Side-chain replacements in a minibinder for a bacterial reductase

The target was NADPH-dependent 7-cyano-7-deazaguanine reductase from Bdellovibrio bacteriovorus.

Target sequence: MKKKNGRDSKELADFALGESQTNYPETYAPEVLEAFDNKNPGKIAWTTFVCTEFTSLCPKTRQPDFAKIFINYIADKKMVESKSLKLYLFSFRNHGDFHEDCVQTICDDLVKLMKPKYIEVIGEFTPRGGIAIYPYANYAAKDKFFQELYKKRMSEYAPGKYSMELSKLY

Starting binder sequence: MTAQEIIELADRYKRELLRKARENPGIDPDWAEQLAERFRFIISAGRYGTENLEYLRPQVLFYGKIVEKL

In silico complex, binder last:
Amino acid sequence: MKKKNGRDSKELADFALGESQTNYPETYAPEVLEAFDNKNPGKIAWTTFVCTEFTSLCPKTRQPDFAKIFINYIADKKMVESKSLKLYLFSFRNHGDFHEDCVQTICDDLVKLMKPKYIEVIGEFTPRGGIAIYPYANYAAKDKFFQELYKKRMSEYAPGKYSMELSKLY
Amino acid sequence: MTAQEIIELADRYKRELLRKARENPGIDPDWAEQLAERFRFIISAGRYGTENLEYLRPQVLFYGKIVEKL
Repeated sequence: MKKKNGRDSKELADFALGESQTNYPETYAPEVLEAFDNKNPGKIAWTTFVCTEFTSLCPKTRQPDFAKIFINYIADKKMVESKSLKLYLFSFRNHGDFHEDCVQTICDDLVKLMKPKYIEVIGEFTPRGGIAIYPYANYAAKDKFFQELYKKRMSEYAPGKYSMELSKLY
Repeated sequence: MTAQEIIELADRYKRELLRKARENPGIDPDWAEQLAERFRFIISAGRYGTENLEYLRPQVLFYGKIVEKL
């Protein structure tokens, strides 16, 4: 192992993250998202993130709304770094927006960050007053294959189809 | 805050939440259960060391403030 001397670059990076105060972004903060290079950009492979603890504010009542967020994507050159994604999703906790707009915003921000071949973002918001809201947003690169995938996922989507089995594990 | 302090605070908030939900019919029971699950996650993660304390601390403070306002 390369002895980095008392303090190596990894230790310093961990210090910056591990020593940060309790100063998480308190409001919507897409700037915290980080990406890293996909080592296999020519391969078509699914990656799924499940955020079981998403919280945002209802813009009208200002009460917290609770959700699970599912992100399924096929990376191109960039992949989102998972620790930064956790910080980003938590920054919505004081963000007052409709459920549909939160999910679309997440999708748009991840597209801007990664320019994936395909991505979909699905929310499963806890029912309030007997109504559950399940927003769905997606994006596909202009390539014909991914445009056909886009159409297929849209036509086959039903609440829980691309999320249910994973959510039951948590 | 230490992991133990976070755990104890999360447990107190969870119990207060469930008490308030039983006593106030205006609190949606499904919503209250979702908030309780947030505290259970914090307790488990703190107990088993599966999450960074810098992540758990703002979580317990944020959700705790919601319970205080009920």

All structures and outcomes below were computed, so they are plausible predictions that no measurement has verified.

The first step, Arg38 to Phe in the binder's second helix, was likely a setback. The arginine had rested against target Glu53 and Phe66 while hydrogen bonding to the backbone of target Phe54. Phenylalanine cannot make that bond, a possible explanation, although the variant could not be placed reliably on the target. The starting design remained the parent, the best design so far.

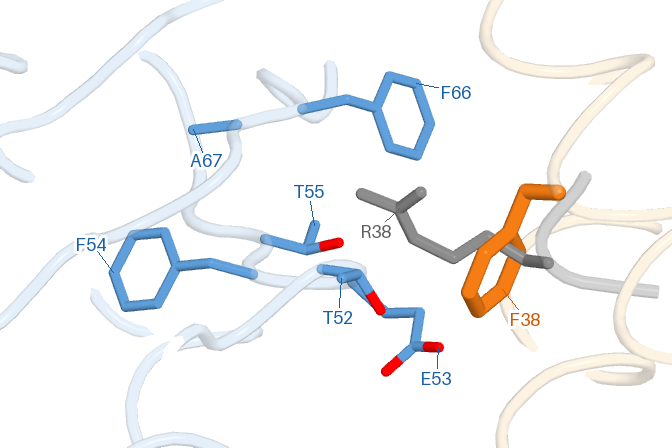
Binder Arg38 to Phe near target Glu53, Phe54 and Phe66, with the old side chain gray, the new one orange and target residues blue. Dashes in these pictures mark polar contacts in a single prediction; some don't hold up in repeat predictions, and the text doesn't count them.

The model suggested that Arg38 to Pro with Tyr55 to Gln left affinity lower than before. Binder Tyr55, in the third helix, had lain against target Tyr24 and Lys86. The new binding geometry was uncertain, but proline tends to disrupt helices and glutamine lacks an aromatic face, so either could have hurt.

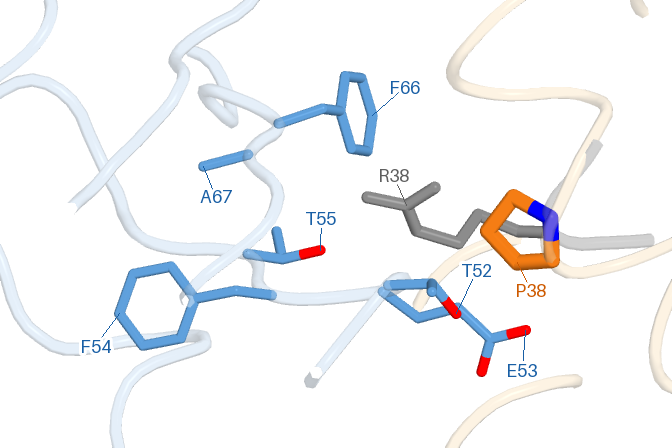
Binder Arg38 to Pro, overlaid on the parent's pose, near target Glu53, Phe54 and Phe66.

Our calculations indicated that Glu51 to Leu, in a binder loop, disfavored complex formation. The glutamate had formed a salt bridge with target Lys86. No dependable pose emerged, but an uncharged leucine would forfeit that attraction.

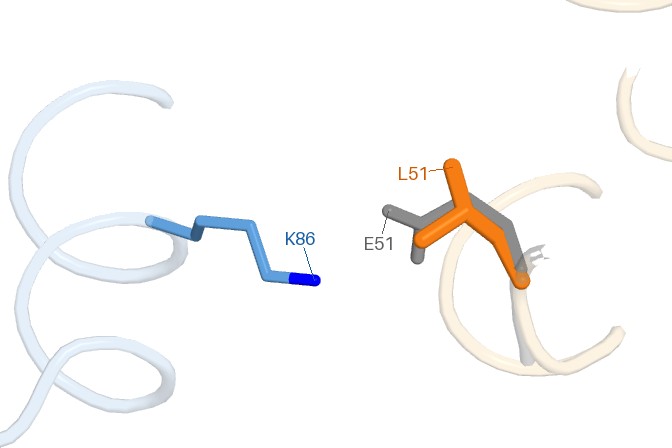
Binder Glu51 to Leu, overlaid on the parent's pose, beside target Lys86.

Pairing Glu51 to Leu with Leu35 to Val was likely a change for the worse. Binder Leu35 had reached from the second helix to target Phe66, and valine is shorter and less comfortable in a helix. With the pose unresolved and the salt bridge also sacrificed, valine's own effect was unclear.

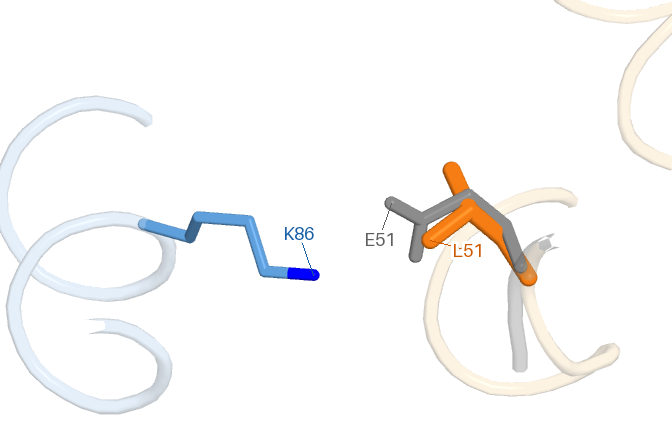
Binder Glu51 to Leu from the paired replacement, superimposed on the parent's pose, with target Lys86.

The model suggested that Tyr55 to Met with Phe62 to Met, both in the third helix, left affinity about where it was. Met55 kept contact with target Tyr24 and Lys86 and added Phe90, while Met62 held target Arg93 but lost Thr55. Binder Asp28 and Arg38 also gained hydrogen bonds. Flexible, nonpolar methionines seemed adequate substitutes for the rings, but the parent was retained.

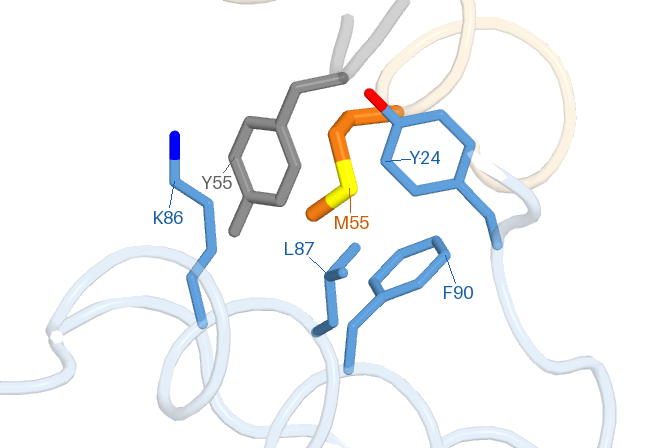
Binder Tyr55 to Met among target Tyr24, Lys86 and Phe90.

Our calculations indicated that Phe62 to His with Ile66 to Glu, both in the third helix, favored complex formation. His62 gave up target Thr55 but stayed against target Arg93 and hydrogen bonded to its backbone, which a phenylalanine ring cannot do. Glu66 touched target Pro64, as isoleucine had. Among other shifts, binder Arg38 gained a bond to the backbone of target Glu53, and binder Tyr63 lost one to target Thr55. Neither replacement could be credited alone, and both entered the new parent.

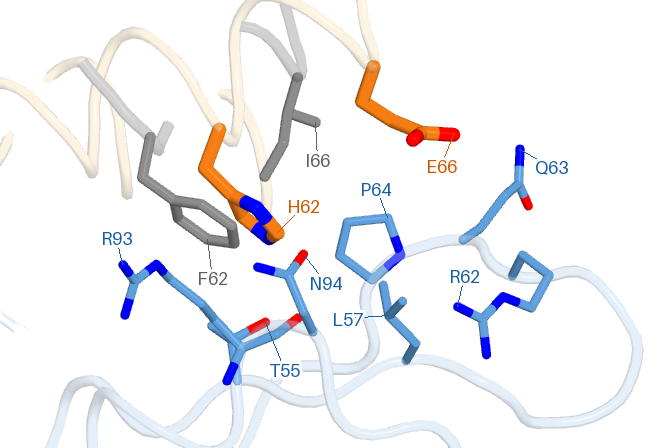
Binder Phe62 to His and Ile66 to Glu, with target Thr55, Pro64 and Arg93.

Leu35 to Ile with Glu54 to Leu was likely a large setback. Binder Leu35 had met target Phe66, and Glu54, in the third helix, had met target Thr22 and Tyr24. Isoleucine's branching near the backbone or the loss of a charged side chain might have been responsible, but there was no trustworthy structure to consult.

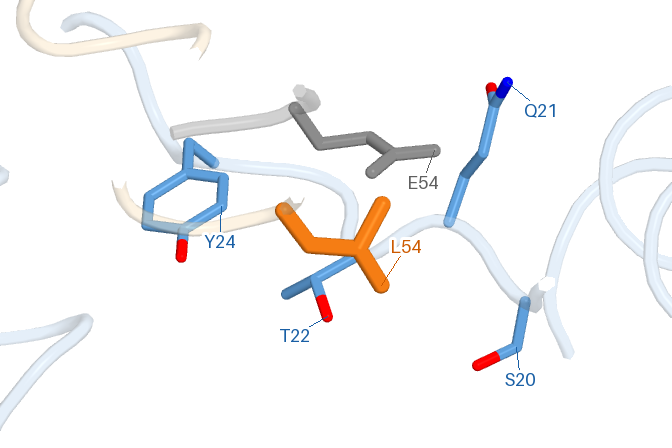
Binder Glu54 to Leu near target Ser20, Thr22 and Tyr24.

The model suggested that Asp28 to Ser with Tyr55 to Val lowered affinity. Asp28, in a binder loop, had only grazed target Arg128 and Gly129, whereas Tyr55 had contacted target Tyr24, Lys86 and Phe90 and hydrogen bonded to Glu53. Valine may have been too short to span those residues, although the pose was uncertain and the two effects were not separated.

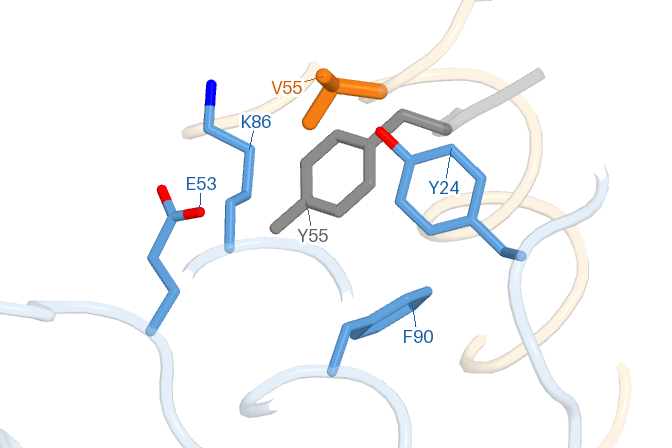
Binder Tyr55 to Val amid target Tyr24, Glu53, Lys86 and Phe90.

Our calculations indicated that Arg38 to Met with Gln59 to Asn was roughly neutral toward complex formation. Met38 still lay against target Glu53 and Phe66, without arginine's backbone bonds. In the third helix, Asn59 traded contact with target Phe90 for a hydrogen bond to target Arg93. Binder Tyr63 regained its bond to target Thr55, while His62 lost its own to target Arg93. Gains may have offset losses, and the parent stood.

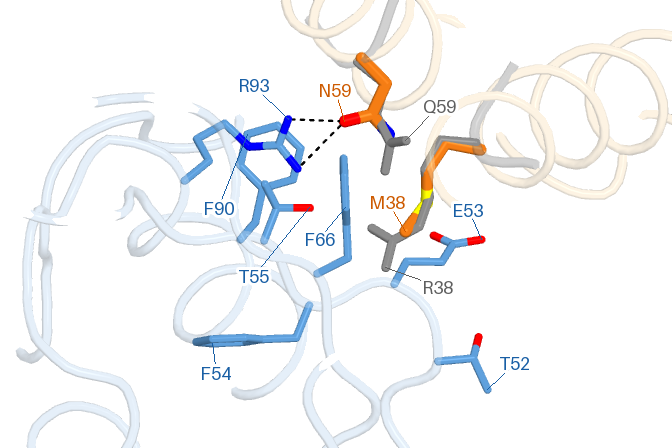
Binder Arg38 to Met and Gln59 to Asn, with target Glu53, Phe66, Phe90 and Arg93.

Arg38 to Met with Tyr55 to Phe was likely detrimental, and its placement on the target was unreliable. The pair removed the groups that had bonded to the backbone of target Glu53 and Phe54 and to the Glu53 side chain. Since Met38 had been tolerated alongside Asn59, the cost perhaps came from losing both sets of bonds without compensation.

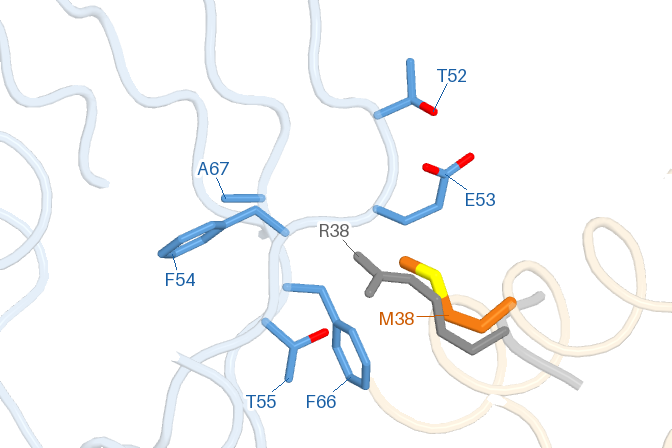
Binder Arg38 to Met beside target Glu53, Phe54 and Phe66.

The model suggested that Asp28 to Ser with Glu54 to Ile weakened binding. Binder Asp28 had made only marginal contact, while Glu54 had adjoined target Thr22 and Tyr24. No convincing pose was found. Both variants with a nonpolar residue at binder position 54 had now fared poorly, hinting at a polar preference, though each carried a second replacement.

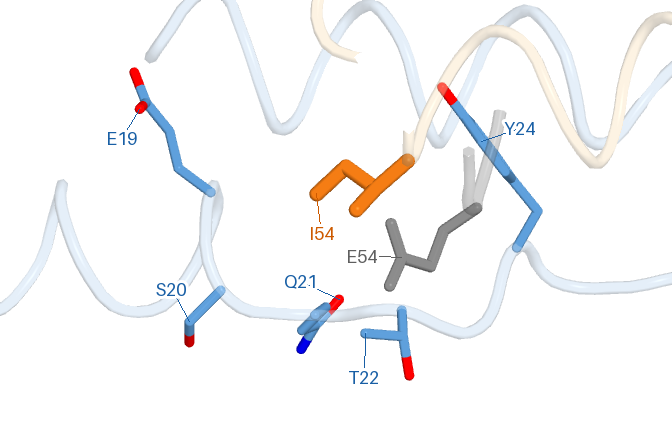
Binder Glu54 to Ile near target Ser20, Thr22 and Tyr24.

Our calculations indicated that Pro58 to Leu, in the third helix, strongly favored complex formation. The parent's proline had touched only target Phe90, whereas leucine reached both Phe90 and Tyr24, although binder Glu54 lost contact with target Thr22. A larger nonpolar side chain probably covered the two rings better, and restoring a backbone amide hydrogen may have steadied the helix. This variant became the parent.

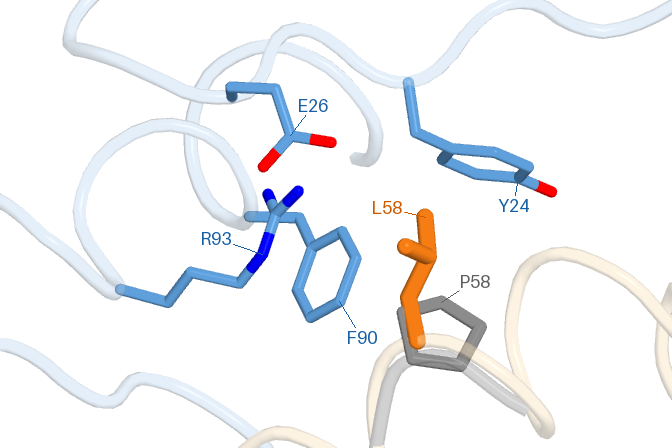
Binder Pro58 to Leu with target Tyr24 and Phe90.

Tyr63 to Val, also in the third helix, was likely a major setback. The tyrosine had sat against target Thr55 and Phe66, but valine made no lasting contact with the target. It was apparently too small to reach, and new hydrogen bonds from binder Gln34 to target Thr126 and Pro127 did not make up the difference.

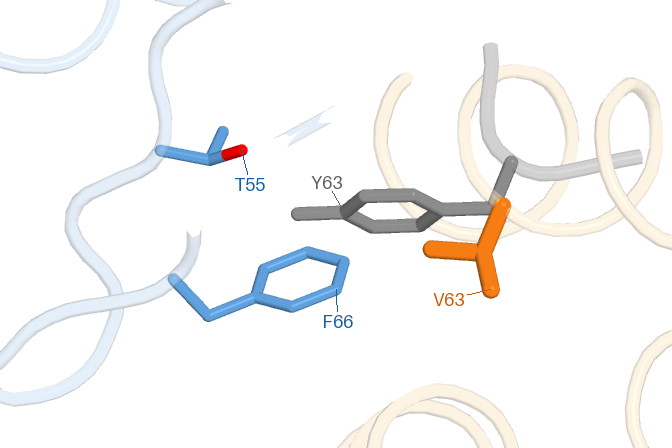
Binder Tyr63 to Val opposite target Thr55 and Phe66.

The model suggested that Arg38 to Ala with Tyr63 to Phe left affinity below the parent's. Phe63 preserved the ring's contacts with target Thr55 and Phe66 and added Pro64. Ala38 lost both backbone bonds and merely brushed target Phe66, making the shortened side chain the more plausible cause, though it was not tested alone.

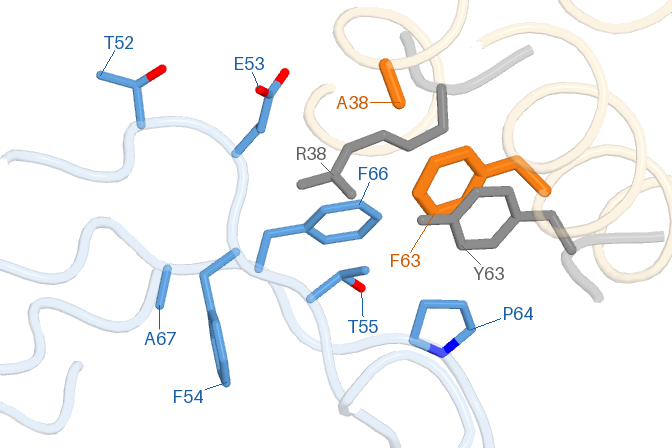
Binder Arg38 to Ala and Tyr63 to Phe, with target Glu53, Thr55, Pro64 and Phe66.

Our calculations indicated that Gln59 to Asn alone was about neutral toward complex formation. The shorter amide leaned on target Phe90 as glutamine had, consistent with so little change. The parent was kept.

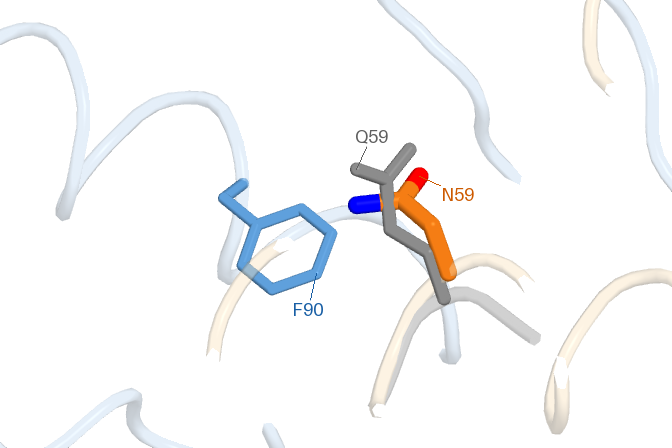
Binder Gln59 to Asn next to target Phe90.

Tyr63 to Asp was likely a severe loss. It exchanged the ring that had covered target Thr55 and Phe66 for a short, charged group that is costly to bury. The complex could not be modelled with confidence, but the outcome agreed with valine's in suggesting a need for aromatic bulk.

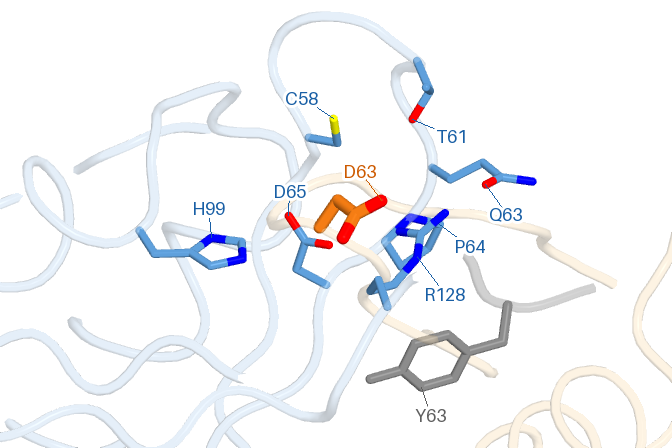
Binder Tyr63 to Asp, overlaid on the parent's pose, with target Gln63, Pro64 and Asp65.

The model suggested that Gln59 to Asn with Glu66 to His left affinity higher than before. Asn59 exchanged contact with target Phe90 for a hydrogen bond to target Arg93, and His66 took over glutamate's contact with target Pro64. Binder Glu51 also no longer sat close to the like charge of target Glu53. Because Asn59 alone had been neutral, the gain pointed to His66, by itself or together with Asn59, perhaps because a largely uncharged ring suited proline better than a carboxylate did. Both replacements were kept.

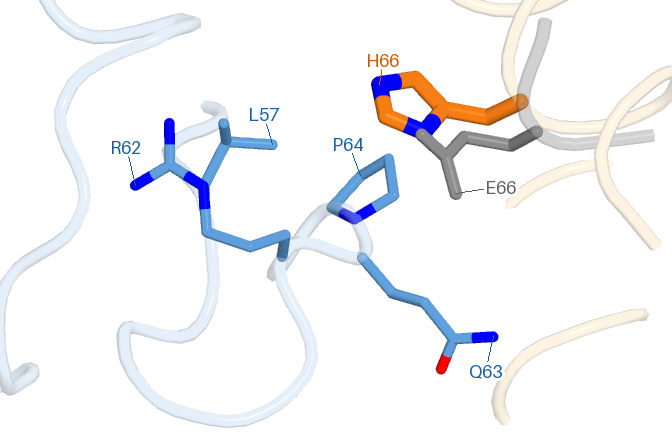
Binder Glu66 to His near target Leu57, Arg62, Gln63 and Pro64.

That variant was the best overall, with a confidently modelled interface and a predicted standing far above the start. It carried Pro58 to Leu, Gln59 to Asn, Phe62 to His and Ile66 to His, all in the third helix.

Final binder sequence: MTAQEIIELADRYKRELLRKARENPGIDPDWAEQLAERFRFIISAGRYGTENLEYLRLNVLHYGKHVEKL

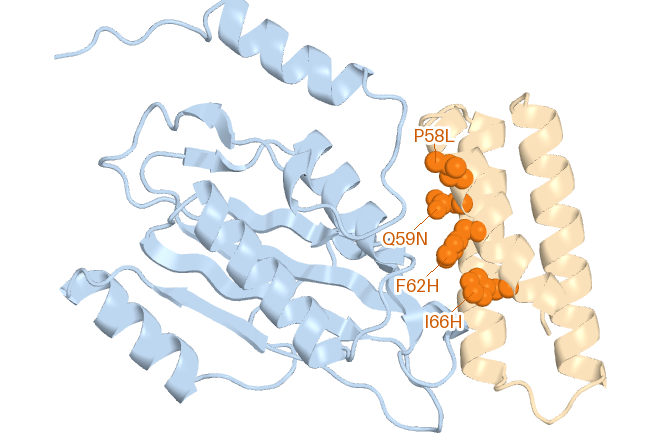
The final complex, with the target pale blue, the binder pale orange and side chains that differ from the start as orange spheres.

The predictions favored a binder that covered two aromatic patches on this target. At target Tyr24 and Phe90, they preferred leucine at binder position 58 and a large side chain at 55, where tyrosine was kept and methionine was tolerated in one pairing. Around target Phe66, they preferred an aromatic ring at binder position 63, accompanied by Leu35 and a long residue at 38, with arginine able to bond to the target backbone. Binder Trp31 also lay there but was never varied.

Around those patches, the favored design set binder Glu51 against target Lys86, Asn59 and His62 against target Arg93, and His66 against target Pro64. The predictions argued against small side chains at binder position 63, proline at 58 and loss of the charge at 51. More tentatively, since the evidence came from paired replacements, they also discouraged short residues at 38 or 55 and nonpolar ones at 54.